Student: The target is a cyanate hydratase N-terminal domain-containing protein from Photorhabdus temperata, possibly just one domain of it: MIQSQISKNARHALSEVILIAKAKKDLSFAQITEGTGLNEAFVTAALLGQHALPADAAKVVGNKLALDGKYLPTKPF

The starting binder is a nanobody, numbered sequentially along its chain: DVQLQASGGGSVQAGGSLRLSCVASQNIDDFLVMGWYRQVPGSQRERVALINKKDSLLAGSVEGRFTISRDNAKNSIYLQMNNLKPEDSAVYYCRAHSDNEYWGQGTQVTVSS

This is the structural model for those sequences.
């Protein structure tokens, strides 16, 4: 439980980094999702810190947002 | 332990300006994100502004009126609030986030019409 709570805090901090980058790029979640092979609801939830994003999808998202892969939520809880 | 000291609040007339300061007890490069939140009694805290080393994000309701900035030499972030409206009256909290979340004690902003 404590580990899960710490992981959620870390993922929430990553979501804030992602939101700042998204605003700078002026991209919608739909635009970010294009090319990931996943649906928008799944990608959006991952980027908001709800769950992990598969590595292939994270690469696509990171390229669009000009973010290093370490800022993307690829690790499971 | 990390401490955040917020200051700069006060009472102003609508259309006025205030500058909030938040001083961290350590180098602010240690945090992934810092920012400002505000809260009126009976409501949840709302995000006003976020900043990291590269970029910032402002809430839509304050965009064009507020500016957020960093000064690494002073371990500080600032919120410049211009053209204040009564709706901006709240307690403003500084926040720093990494693996852990840290909050300042808040500073009251009161805007009279």

Where do they meet?

Tutor: The site is mostly helical, covering the target's N9 to K24, along with S7 and Y71. Binder residues Y37, R95 and H97 make polar contacts with target E16, while V33, L50, N52 and L57 gather around target I20. Structures and binding effects here are all computed, with each outcome reflecting how a structure prediction model rates the interface.

Student: The first mutant is H97S, in CDR3. What does the histidine touch?

Tutor: It lies against target H12 and A13 and hydrogen-bonds to E16 and the N9 backbone. The mutant ranks better and becomes the incumbent. Serine keeps only the E16 bond, but binder Y37 and R95 now reach target H12, while L57 slips off I20. The smaller side chain may let its neighbours settle closer.

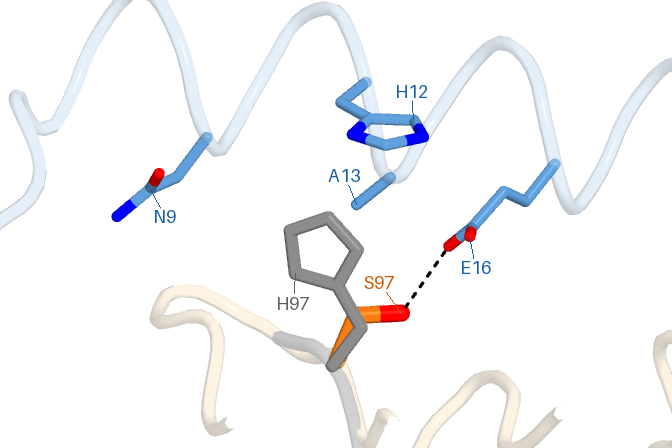
H97S beside target N9, H12, A13 and E16, with the old side chain gray, the new one orange and the target blue. Throughout, dashed lines are the polar contacts of just the one model drawn; the description keeps to bonds found in a majority of the models.

Student: What about R95Y, in the same loop?

Tutor: The arginine forms a salt bridge with target E16 and a hydrogen bond with H12, resting against both. This mutant scores far below the incumbent and has no reliable pose. In this setting, a neutral, rigid ring probably cannot make up for the lost charge pair.

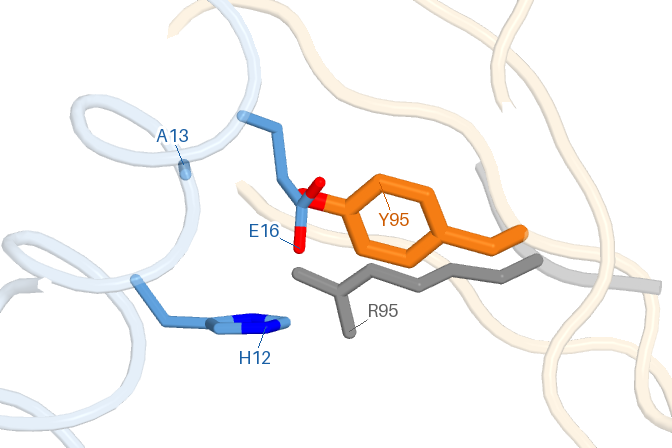
R95Y with target H12, A13 and E16.

Student: And L32R, L50K, D55G and L57G together?

Tutor: In CDR1, L32 grazes target V17 and Y71. In CDR2, L50 covers E16 and I20, D55 pairs with K24, and L57 leans on L19. The combination ranks far worse, with no dependable placement. Replacing three leucines and a salt bridge plausibly strips away too much, though no single mutation can be blamed.

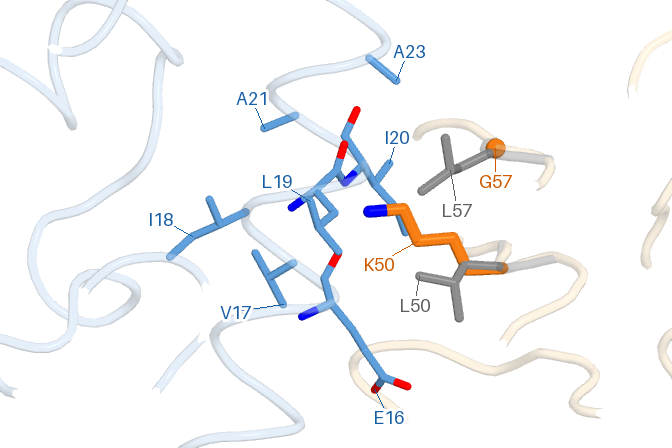
L57G and L50K laid onto the earlier pose, near target E16, L19, I20 and A23.

Student: How does N52H fare?

Tutor: This CDR2 asparagine sits against target I20. The mutant ranks about level, so the incumbent stays. Histidine reaches V17 and Y71, and binder L32 gains A13, L14 and V17. However, binder V33 loses V17 and I20, and Y37 loses its bond to H12, so the gains and losses may cancel.

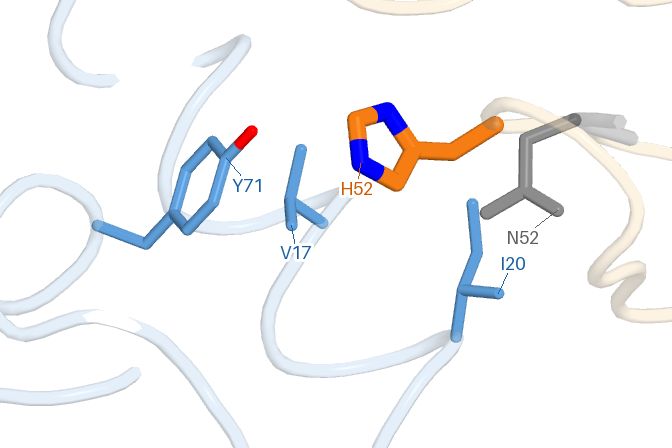
N52H with target V17, I20 and Y71.

Student: What if that position takes threonine, N52T?

Tutor: Again the asparagine's contact with target I20 is at stake. The mutant scores below the incumbent. The binder adopts another pose, with threonine against target A23. Its branch near the backbone may fit the original arrangement poorly.

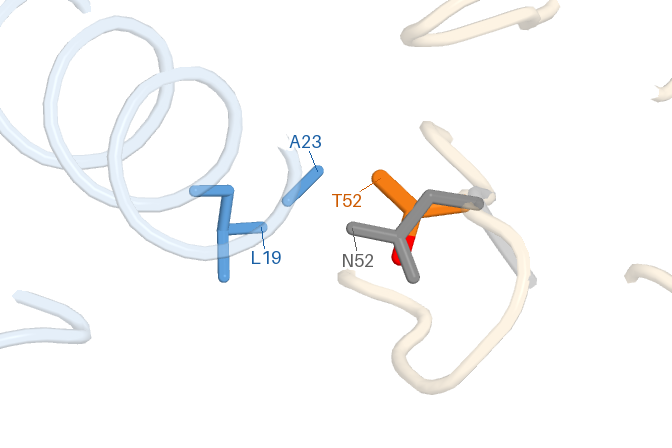
N52T near target L19 and A23, with the old binder laid onto the new pose.

Student: L50F swaps one hydrophobic side chain for another. What happens?

Tutor: The leucine nestles against target E16 and I20. With phenylalanine the design ranks far worse, and the model cannot place it confidently. Shape seems to matter here, as a broad, flat ring may not fit where leucine does.

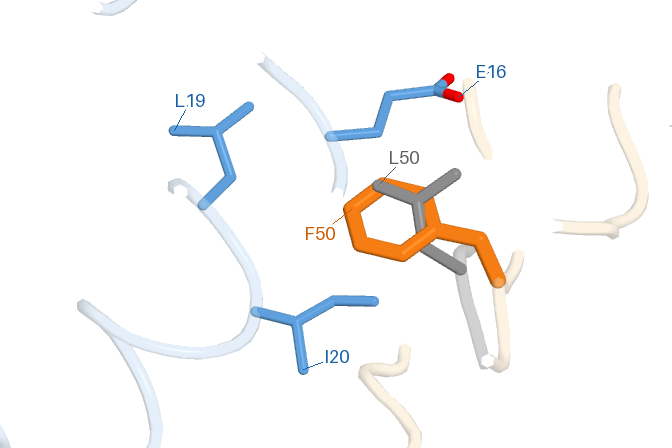
L50F with target E16, L19 and I20.

Student: Next come N52D, L57D, L58Y and S97A, as a set.

Tutor: N52 touches target I20, L57 touches L19, and S97 bonds to E16, while L58 has no stable partner. The set scores on a par with the incumbent and is not kept. The pose changes: D52 forms a salt bridge with target K22, D57 meets L48, A97 brushes I20, and Y58 still has no partner. A different arrangement says little about how these residues suit the original one.

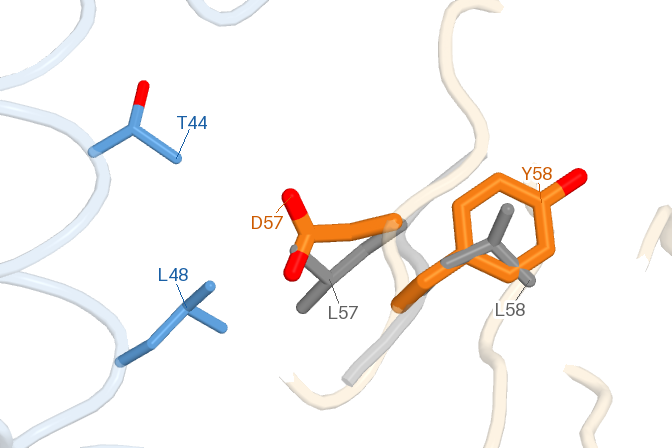
L57D and L58Y near target T44 and L48, with the old binder laid onto the new pose.

Student: And S97A alone?

Tutor: The serine hydrogen-bonds to target E16, and replacing it leaves the ranking about unchanged. Alanine only skims A13. Binder L32 and V33 gain A13 and L57 regains I20, while V33 loses V17 and I20 and Y37 loses its H12 bond. Small size may matter more at 97 than the hydroxyl.

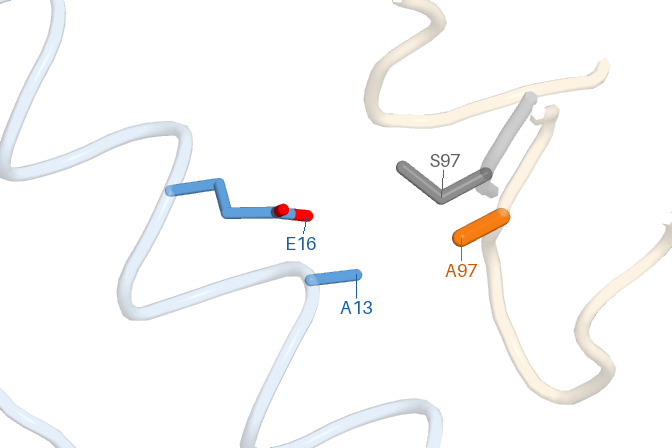
S97A with target A13 and E16.

Student: What of L32I, L50Y, D55M and E101H?

Tutor: L32 lightly touches target V17 and Y71, L50 meets E16 and I20, D55 pairs with K24, and E101 in CDR3 rests on N9. The mutant falls far below the incumbent, without a trustworthy pose. A ring at 50 is suspect, given L50F, but the lost salt bridge or the other mutations could contribute.

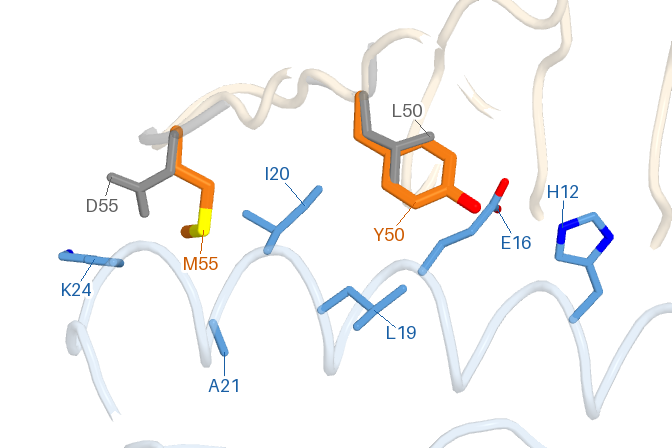
D55M and L50Y laid onto the earlier pose, near target E16, I20 and K24.

Student: How about V33W, D55S, R95S and S97A?

Tutor: V33, in CDR1, sits against target E16, V17 and I20. D55 pairs with K24, R95 engages H12 and E16, and S97 bonds to E16. This mutant ranks far worse, and no convincing complex emerges. Both salt bridges go and tryptophan may crowd the helix, but those effects cannot be separated.

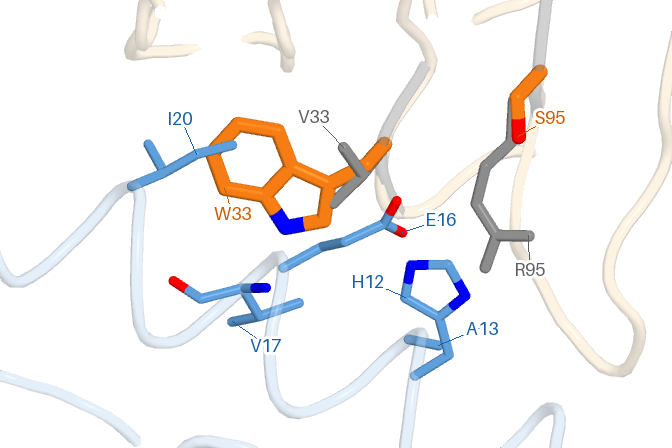
V33W and R95S laid onto the earlier pose, near target H12, E16, V17 and I20.

Student: Suppose that valine becomes asparagine, V33N.

Tutor: That affects the same contacts with target E16, V17 and I20. The mutant scores about even with the incumbent. Asparagine stays against E16 and hydrogen-bonds to the A13 backbone, which may offset the lost hydrophobic contact.

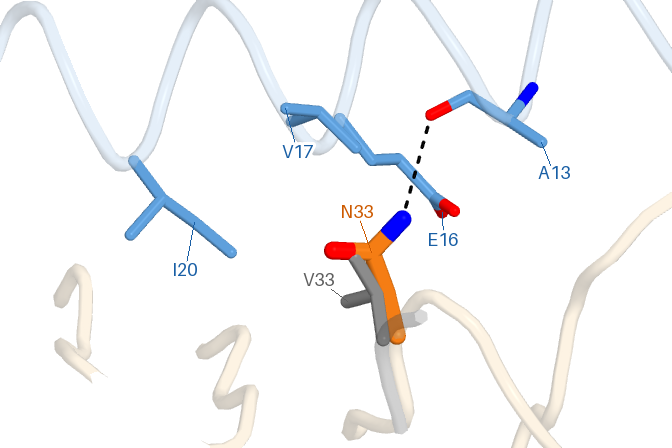
V33N with target A13, E16, V17 and I20.

Student: What does D99E do?

Tutor: This CDR3 aspartate has no lasting contact with the target. The ranking hardly moves. Glutamate just reaches target I6, probably too lightly to matter.

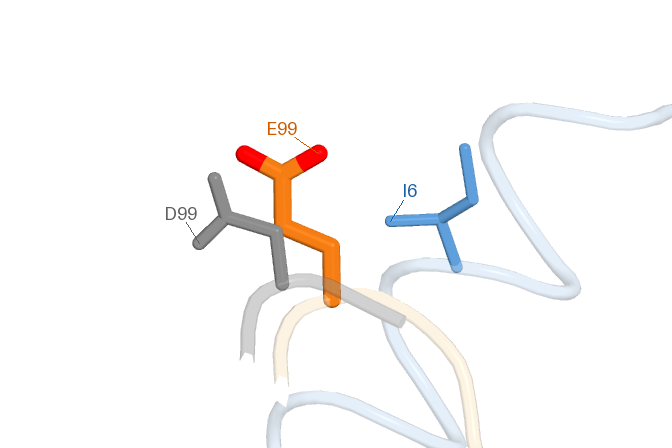
D99E with target I6.

Student: And I51V, L57Q, R95Y and E101D combined?

Tutor: I51, in CDR2, grazes target I20, L57 lies on L19, R95 holds H12 and E16, and E101 touches N9. The mutant scores far below the incumbent, with its placement unresolved. R95Y alone does likewise and could account for this, so we learn little about the other three.

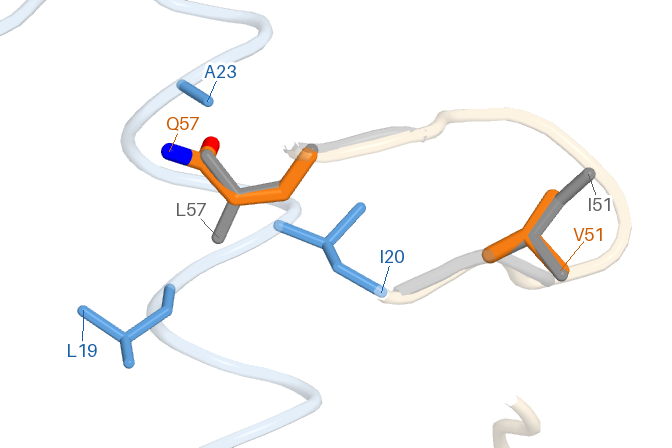
L57Q and I51V laid onto the earlier pose, near target L19, I20 and A23.

Student: What about S98T?

Tutor: This CDR3 serine makes only glancing contact with target A13. The mutant ranks about the same. Threonine's contact is just as faint, so its extra methyl apparently adds nothing.

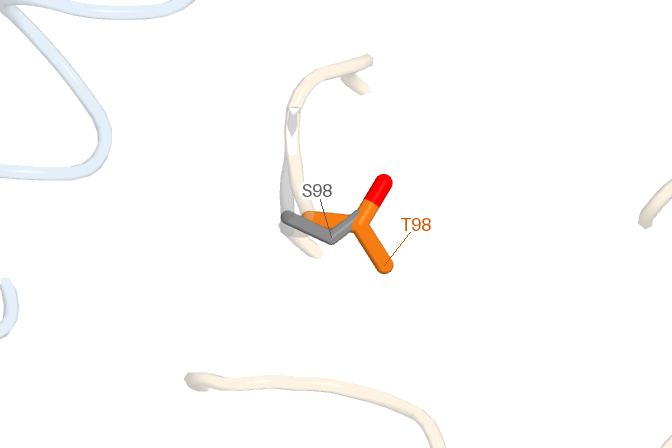
S98T, with no target residue close enough to be drawn.

Student: And I51Y?

Tutor: The isoleucine sits at the fringe of target I20. With tyrosine, the design ranks worse. The ring also only grazes I20, and binder L57 even regains that residue, so the contacts do not explain the drop.

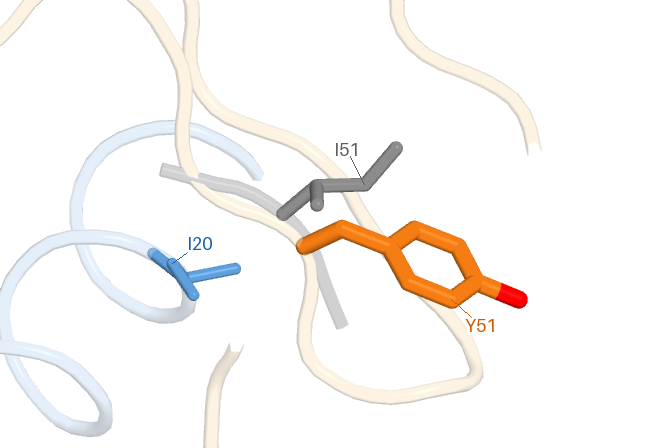
I51Y with target I20.

Student: How do D30N, N52H, R95Y and S98G do together?

Tutor: D30, in CDR1, has no regular partner. N52 touches target I20, R95 engages H12 and E16, and S98 skims A13. The mutant scores above the incumbent and replaces it. Y95 lies against E16 and hydrogen-bonds to it, G98 makes a backbone-to-backbone hydrogen bond with A10, and N30 remains out of contact. H52 meets V17 and Y71, and binder L32 gains A13, L14 and V17, both as with N52H alone. Binder V33 loses V17, and Y37 loses H12.

By itself N52H ranks level and R95Y far worse, so context matters. Glycine may let CDR3 bend to accommodate the tyrosine, but neither S98G nor D30N is tested alone, and the credit belongs to the group.

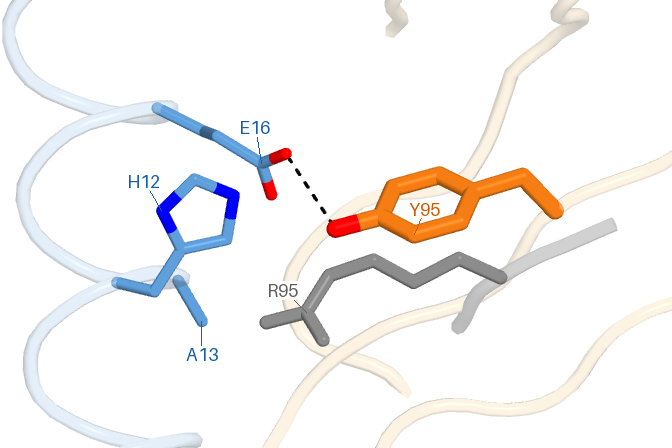
R95Y with target H12, A13 and E16.

Student: Which design is best overall?

Tutor: That one, carrying H97S plus D30N, N52H, R95Y and S98G. It ranks far better than the start, with a moderately confident predicted interface: DVQLQASGGGSVQAGGSLRLSCVASQNIDNFLVMGWYRQVPGSQRERVALIHKKDSLLAGSVEGRFTISRDNAKNSIYLQMNNLKPEDSAVYYCYASGDNEYWGQGTQVTVSS

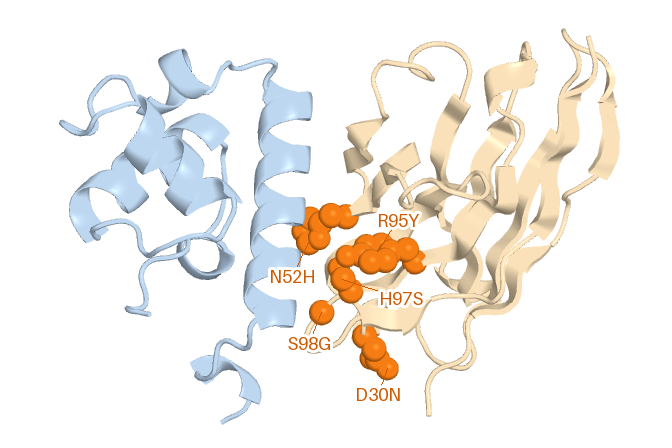
The final complex, with the target pale blue, the binder pale orange and side chains that differ from the start as orange spheres.

Student: So what does this target want from a binder?

Tutor: The predictions favor hydrogen-bond donors around target E16, supplied by binder Y95 and S97, with a small side chain at 97 and G98 bonding to the A10 backbone. They also favor covering the target's hydrophobic face: binder L32 and H52 over V17 and Y71, and V33, L50 and L57 around I20. Position 33 tolerates asparagine too. Binder D55 supplies a negative charge for target K24, though its value is never isolated.

They disfavor phenylalanine at 50, tyrosine at 51, threonine at 52 and removing several core contacts at once. At 95 they favor keeping arginine unless tyrosine arrives with its companion mutations.